Q: The target is a ModE family transcriptional regulator from Campylobacter: MQLSARNQLLVEISEVKRGAVNSEIIAKLDEGENLRAIITEQSEEALGLTVNKKVLFIFKASSVILGKVSNEKDLLISAANKIKGKVCDIKLGAVNAEVIIQTRSNHKISSIITNESVKNLDIKMGDEVLALIKASNILIGVNK

The starting binder is a nanobody, numbered sequentially along its chain: EVQLVESGGGLVQAGGSLRLSCVASGISIKNALMAWYRQPPGNERDWVATITVVGTYYADSVKGRFTVSRDNAKNTLYLQMNSLEPEDTATYYCWDYWRKIWGQGTLVTVSS

Modelled complex:
């Protein structure tokens, strides 16, 4: 199966927090760097998600919000995933840009934001940015 | 201990070529976000080239003449410098963006 979502990260599950309705799946990207997904308990059970299992965390580039922190305490944000990256590619389109960041663990995260946002945030190659990703926007895929 | 060690600098006539090496130890540089910088005599360090997980990028002053590449088996970053000009004279450094480490530098002198 091929997927239109541009972000398909191969990660290893470090924790499964099973709730009554939903389960939170935590995967390690690197030392001190995690990704969290929230899926239904039924999906968690059906996919057989266990610690140390390698899975795909799947999310759309349009679901990634990029921020630059000019003051670390200016804004509190509810997103479960706040991933640091450095800008490694900027592909300008007519209205939107694809901004690709490289994480400390060398994962690639693609985001699609407006050209206006690129200008307003002054996004440049090599800049450190924060990728904000809602845990509920992440699908989990497994190989049989 | 993590270290970056540059080599391959020297004296070359204008129009000539050199290949610089940056050997990494204590880390793997596979897919790492890395760059080459240079410091001309009496000036600040200037960005030259960057290699990323998606591609390579160059300063306008070196585009078309310089090529950055990586040999994962030798854990080595390269800078191939062609059509060298006297203004390319500088000490060349490799840089690891996330680890924030510089190499010691290798001197390139381009004579007219």
């Amino acid at each position: 199966m091929q997927l239109s979502a541009r972000n398909q990260l191969l990660v290893e599950i470090s924790e499964v927090k099973r709730g009554a309705v939903n389960s939170e799946i935590i995967a390690k990207l690197d030392e001190g760097e995690n990704l969290r997904a929230i899926i239904t308990e039924q999906s968690e059970e059906a996919l057989g998600l266990t610690v140390n299992k390698k899975v795909l965390f799947i999310f759309k580039a349009s679901s990634v919000i990029l921020g630059k922190v000019s003051n670390e305490k200016d804004l509190l944000i509810s997103a479960a995933n706040k991933i640091k990256g450095k800008v490694c590619d900027i592909k300008l389109g007519a209205v939107n840009a694809e901004v690709i960041i490289q994480t400390r663990s060398n994962h690639k995260i693609s985001s699609i934001i407006t050209n206006e946002s690129v200008k307003n945030l002054d996004i440049k190659m090599g800049d450190e940015v924060l990728a904000l990703i809602k845990a509920s926007n992440i699908l989990i895929g497994v190989n049989k | 201990e993590v270290q970056l060690v540059e080599s391959g600098g020297g004296l070359v006539q204008a129009g000539g070529s050199l290949r610089l090496s940056c050997v990494a130890s204590g880390i793997s540089i596979k897919n790492a976000l890395m760059a080459w910088y240079r410091q001309p005599p009496g000036n600040e360090r200037d960005w030259v080239a960057t290699i990323t997980v998606v591609g390579t990028y160059y300063a306008d002053s070196v585009k078309g003449r310089f090529t950055v590449s990586r040999d994962n088996a030798k854990n080595t970053l390269y800078l191939q410098m062609n059509s060298l000009e006297p203004e390319d004279t500088a000490t060349y450094y490799c840089w690891d963006y996330w680890r924030k480490i510089w190499g010691q530098g290798t001197l390139v002198t381009v004579s007219s």

A: Every structure and every effect on binding described here is computed, not measured in an experiment.

Q: Is L33F+Y57K in the binder an upgrade?

A: Yes, a predicted upgrade. In CDR1, L33 touches only the target's K86, whereas the broader F33 ring also reaches V87, C88 and Q102. In CDR2, Y57 hydrogen-bonds to the target's D89 and C88 backbone; K57 trades those bonds for a salt bridge with D89 and stays against M125. Either mutation could supply the gain, and both are carried forward.

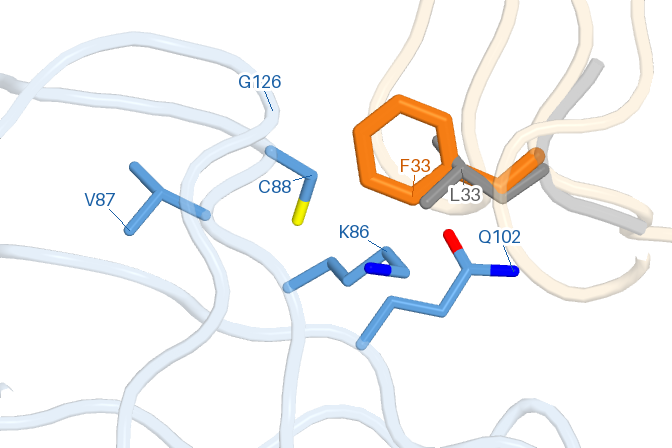
L33F beside target K86, V87, C88 and Q102, with the old side chain gray, the new one orange and target residues blue. Each close-up shows one of several predicted models, with close polar atoms joined by dashes; the text follows the consensus of the predictions, so the two can differ.

Q: If N31L+T52N went into the binder, would the complex be more or less stable?

A: More stable, by prediction. L31 in CDR1 keeps the asparagine's backbone hydrogen bond to target Q102 and its contact with N106. N52 in CDR2 rests against target C88 as threonine does, but adds a hydrogen bond to its backbone. That bond plausibly helps, although neither mutation is isolated. Both join the best design so far.

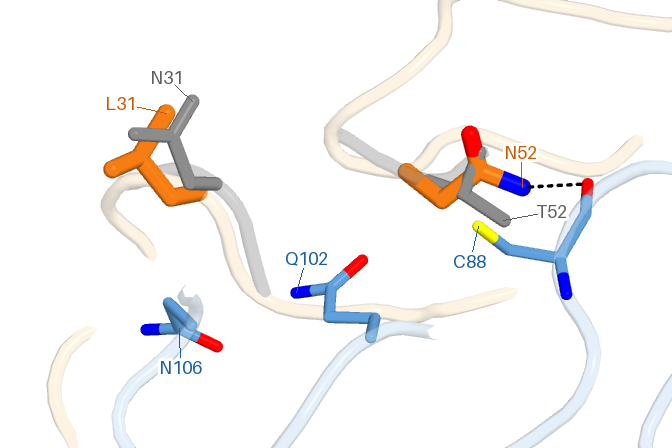
N31L+T52N with target C88, Q102 and N106.

Q: Will the target be bound less tightly after K57Y?

A: No, about equally tightly in the model. Restoring tyrosine exchanges the salt bridge with target D89 for hydrogen bonds to D89 and the C88 backbone. The two arrangements seem comparable, which suggests that F33 accounts for the earlier gain. K57 stays.

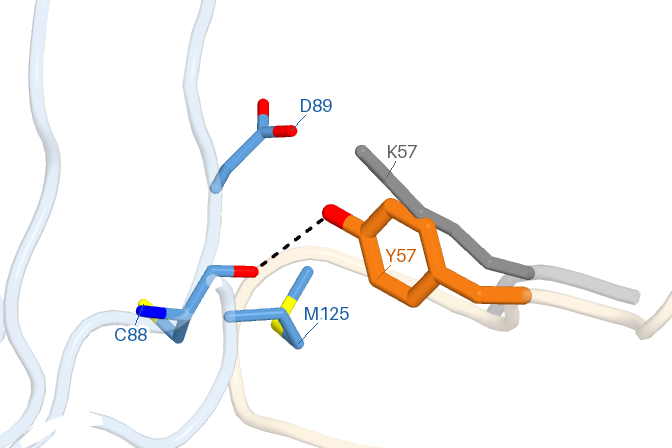
K57Y near target C88, D89 and M125.

Q: Is N52R+R99M an upgrade?

A: No, a large predicted downgrade, with no reliable placement of the binder. In the best design so far, N52 bonds to the target's C88 backbone, where a long arginine may not fit. R99M in CDR3 removes a positive charge near target R104. The blame cannot be divided between them, and neither is kept.

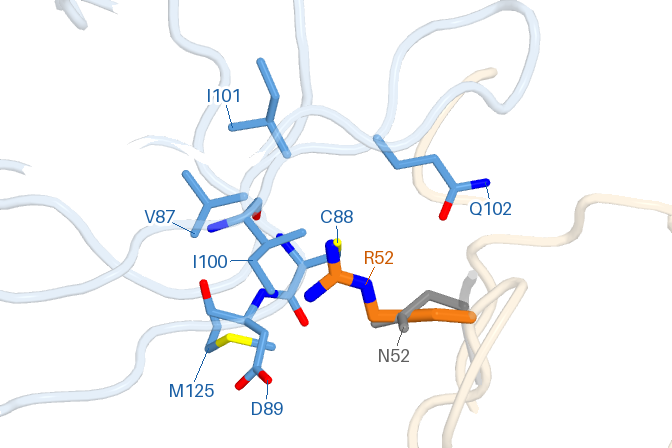
N52R laid onto the earlier design's pose, among target residues including C88, D89 and Q102.

Q: Would L31F+W98D make the complex more or less stable?

A: Far less stable, the prediction says, and the binding arrangement becomes uncertain. W98 in CDR3 normally lies across target K84, G85, K86, T103 and R104, and hydrogen-bonds to the backbone of Q102 and T103. A small, charged aspartate is unlikely to replace that broad ring, though the bulkier F31 may also hurt. Both are dropped.

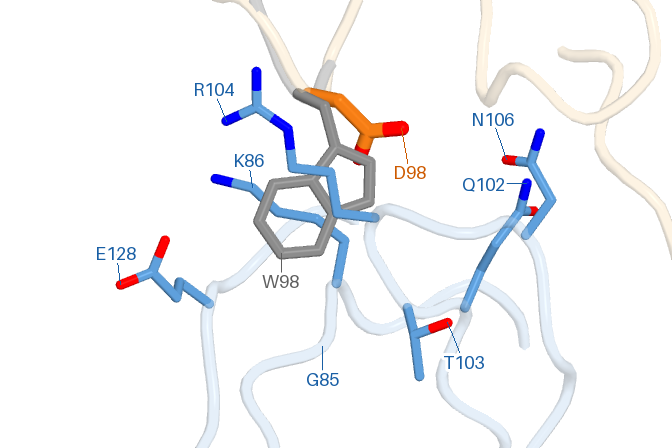
W98D superimposed on the earlier design's pose, near target G85, K86, Q102, T103 and R104.

Q: Will the target be held less tightly after L31I+R99Q?

A: Yes, predicted binding is far weaker. I31 preserves leucine's contacts with target Q102 and N106. Q99 removes the like-charge pairing with target R104 but finds no lasting partner. Meanwhile, binder W98 shifts against target Q102, losing its bond to that backbone and its contact with K84 and G85. That disturbance may explain the loss, whichever mutation causes it. Neither is retained.

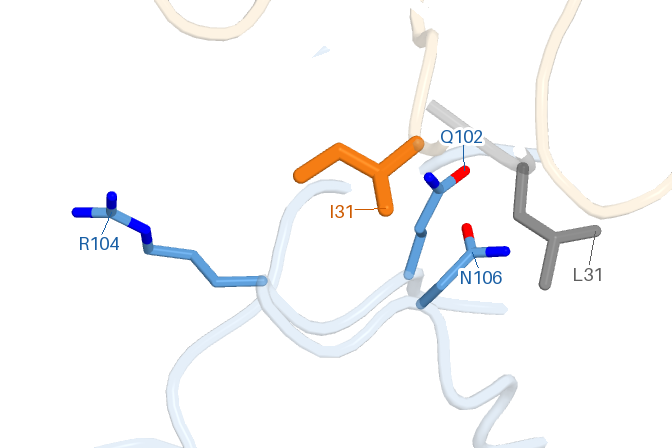
L31I alongside target Q102, R104 and N106.

Q: Does F33W count as an upgrade?

A: No, it is modelled as a large downgrade. Tryptophan meets the same target residues as phenylalanine: K86, V87, C88 and Q102. However, binder N52 loses its hold on target C88, hydrogen bond included, and binder Y97 leaves target G126. The larger ring probably crowds its neighbours out of position, so F33 stays.

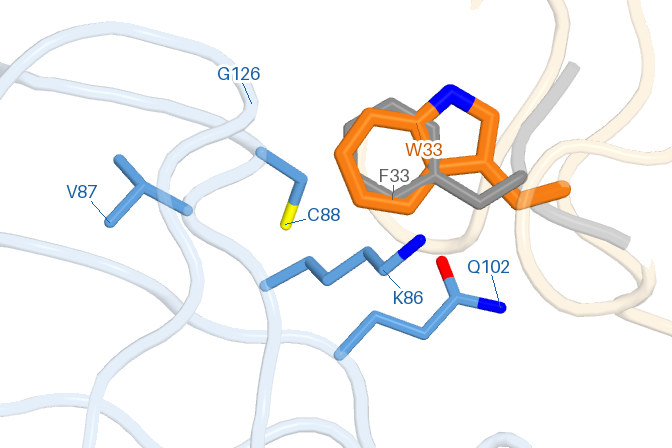
F33W with target K86, V87, C88, Q102 and G126.

Q: With A32G+F33W, would the complex be more or less stable?

A: Much less stable, as computed, with no trustworthy arrangement of the pair. A32 in CDR1 only grazes target Q102 and N106. Glycine removes its methyl group and allows more backbone freedom, but apparently does not rescue the tryptophan next door. The best design so far is unchanged.

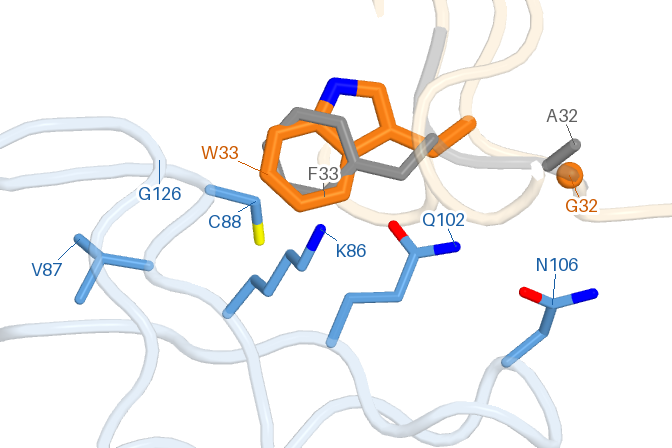
A32G+F33W near target K86, C88, Q102 and N106.

Q: Will the target be bound less tightly after K30H+R99D?

A: No, it is expected to be held about equally tightly. H30 in CDR1 keeps lysine's hydrogen bond to target N106, which uses the binder's backbone. D99 turns the like-charge pairing with target R104 into a salt bridge, but binder W98 loses its bonds to the backbone of target Q102 and T103. Gain and loss may cancel, and neither mutation is adopted.

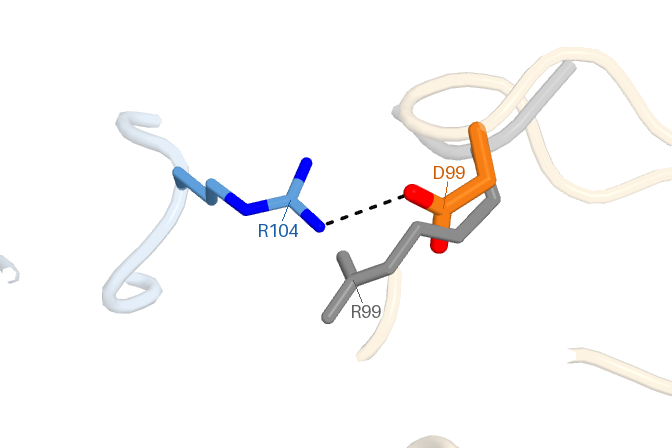
R99D beside target R104.

Q: Is F33L+V53I an upgrade?

A: No, a steep downgrade in the prediction. I53 in CDR2 matches valine's contacts with target Q102 and K108. L33, though, retreats to target K86 alone, giving up V87, C88 and Q102, and binder K57 loses its salt bridge with target D89. This fits a need for the aromatic ring, without clearing I53. Both are discarded.

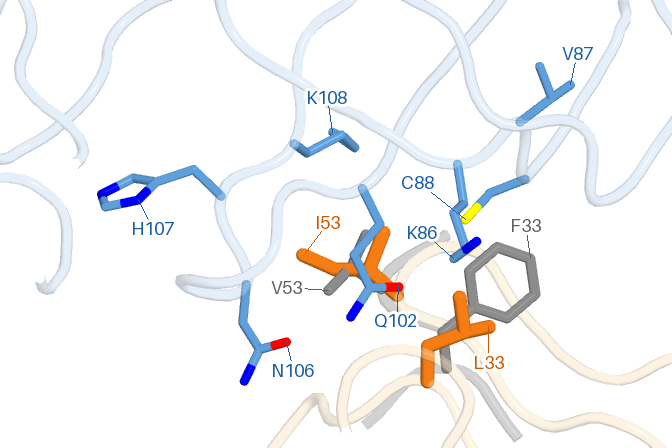
F33L+V53I with target K86, V87, C88, Q102 and K108.

Q: If L31F+F33N went in, would the complex be more or less stable?

A: Far less stable by prediction, and the new contacts cannot be read with confidence. A small, polar asparagine probably cannot cover the target surface around V87 and C88 as F33 does. F31 adds bulk where leucine meets target N106, and may contribute too. L31 and F33 remain.

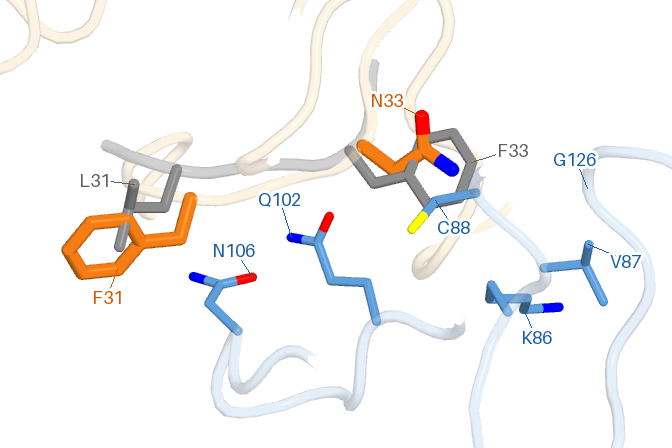
L31F+F33N laid onto the earlier design's pose, near target K86, C88, Q102 and N106.

Q: Will the target be bound less tightly after K100E?

A: No, more tightly, according to the model. The binder's K100, in CDR3, puts a positive charge close to the target's K86. Glutamate replaces that likely repulsion with a salt bridge. Binder Y97 also gains a backbone hydrogen bond to K86, and binder F33 reaches target M125. Matching the charges seems to settle the loop, and E100 enters the best design so far.

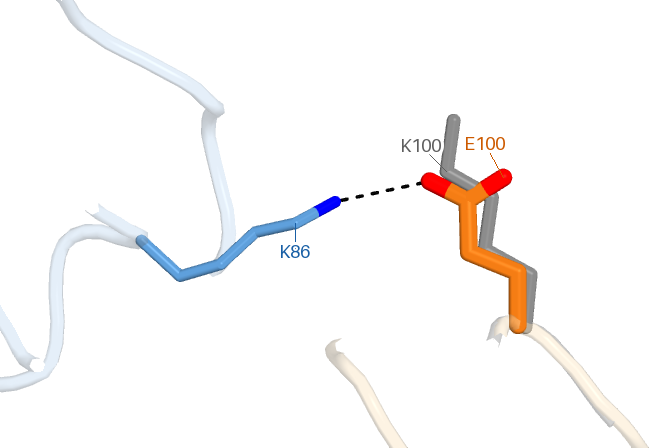
K100E beside target K86.

Q: Is F33E an upgrade?

A: No, a large computed downgrade, leaving the binder without a dependable position. F33 now covers target K86, V87, C88, Q102 and M125. Although K86 is positive, glutamate sacrifices the ring and would probably have to shed water to occupy this partly nonpolar patch. F33 is kept.

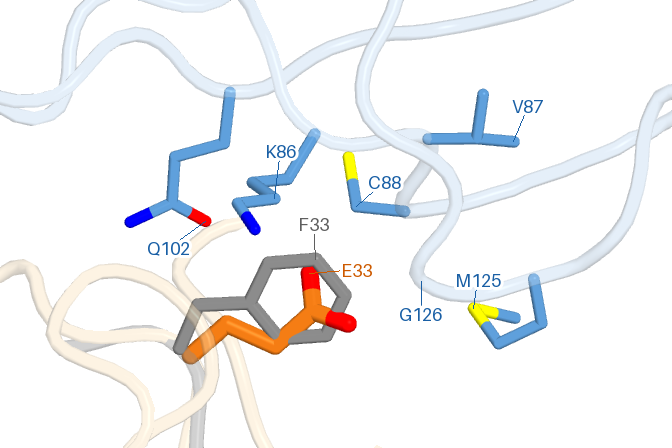
F33E superimposed on the earlier design's pose, among target K86, V87, C88, Q102 and M125.

Q: Would N52A+V54I leave the complex more or less stable?

A: Much less stable, as modelled. A52 cannot make asparagine's hydrogen bond to the target's C88 backbone and only brushes C88 and Q102. Also in CDR2, V54 touches target D89 and I100, whereas I54 meets C88, D89 and K108. Binder L31 loses its backbone bond to target Q102 as well. The missing bonds are a plausible cause, but the mutations are not separated. Neither goes forward.

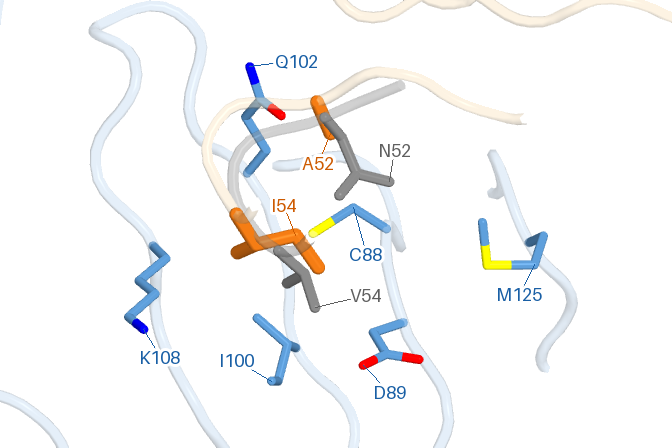
N52A+V54I with target C88, D89, I100, Q102 and K108.

Q: Will the target be held less tightly after R99S?

A: Yes, far less tightly in the prediction. Serine removes the positive charge near target R104 but makes no steady contact itself. Binder W98 loses touch with target K84 and its bond to the Q102 backbone. The K84 contact also disappears in the Q99 variant, yet survives in the D99 variant, which holds level. Position 99 may therefore matter through how it seats W98. R99 stays.

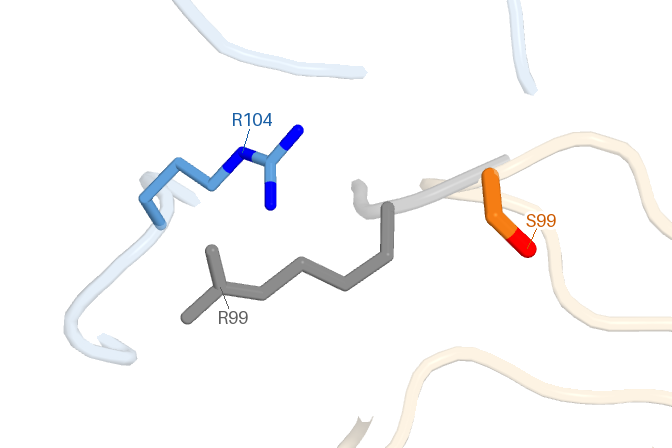
R99S beside target R104.

Q: Would N52W be an upgrade?

A: No, a major predicted downgrade, with no convincing bound arrangement. Asparagine's compact amide bonds to the target's C88 backbone, and tryptophan is probably too large for that spot. The variants carrying arginine or alanine here also fare badly, consistent with a need for both modest size and hydrogen bonding. N52 remains.

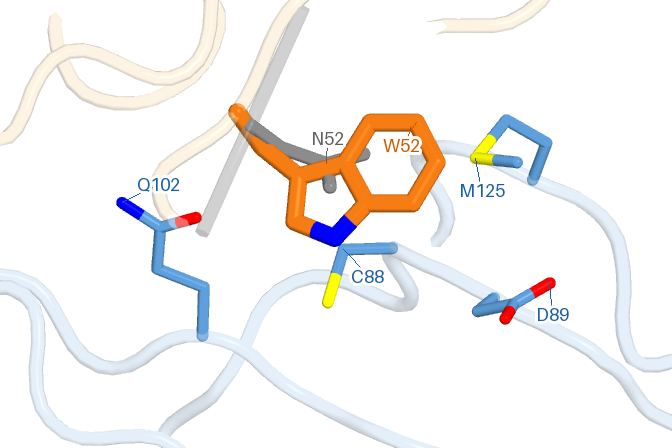
N52W laid onto the earlier design's pose, near target C88, D89, Q102 and M125.

Q: If Y97F+E100D went into the binder, would the complex be more or less stable?

A: Far less stable, as computed, and the binder sits differently. In CDR3, Y97 normally touches target G126 and makes a backbone bond to K86, the salt-bridge partner of binder E100. F97 instead lies against target L10, V55, L56 and G141 through N143, while D100 touches N143. Losing the hydroxyl, shortening the acid, or both may undermine the original fit. Neither is kept.

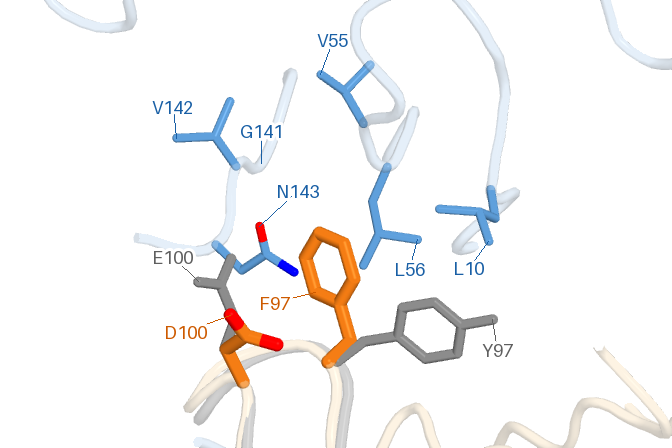
Y97F+E100D with the old binder laid onto the new pose, near target L10, V55, L56 and N143.

Q: Will the target be bound less tightly after A32G+Y97M?

A: Yes, less tightly by prediction. G32 skims target Q102 and N106 just as alanine does. M97 keeps the backbone bond to target K86 but leans on that residue instead of G126, and binder F33 loses target M125. A looser CDR1 or the missing tyrosine ring could be responsible; the contacts do not settle which. Both mutations are left out.

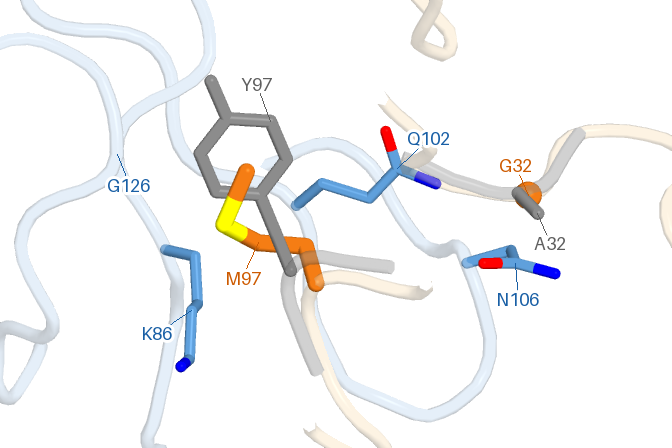
A32G+Y97M with target K86, Q102, N106 and G126.

Q: Which design is best overall?

A: The one carrying N31L+L33F+T52N+Y57K+K100E, predicted to bind far better than the start, with a confidently modelled interface: EVQLVESGGGLVQAGGSLRLSCVASGISIKLAFMAWYRQPPGNERDWVATINVVGTKYADSVKGRFTVSRDNAKNTLYLQMNSLEPEDTATYYCWDYWREIWGQGTLVTVSS

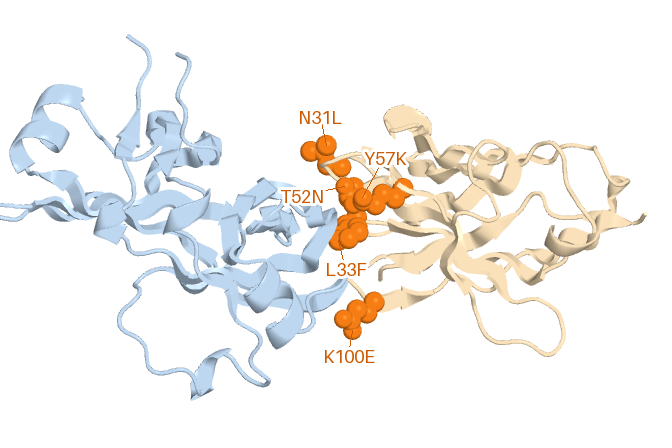
The whole final complex, with the target pale blue, the binder pale orange and side chains that differ from the start as orange spheres.

Q: What does this target want from a binder?

A: The predictions favor well-fitted aromatic rings against its strands: binder F33 over target K86 through C88 and Q102, and binder W98 across target K84 through K86, T103 and the adjoining loop's R104. Around these, they favor asparagine at binder position 52 to bond with the target's C88 backbone, glutamate at 100 to pair with target K86, and lysine or tyrosine at 57 to engage target D89. Binder L31, V53 and Y97 add backbone hydrogen bonds.

They disfavor a larger, smaller or charged side chain at 33, bulk or loss of hydrogen bonding at 52, and the variants that replace Y97 or W98, though several of these lessons rest on paired mutations. They also argue against simply neutralizing binder R99: despite the like charge on target R104, the only replacement that holds level is aspartate, alongside K30H, which forms a salt bridge there.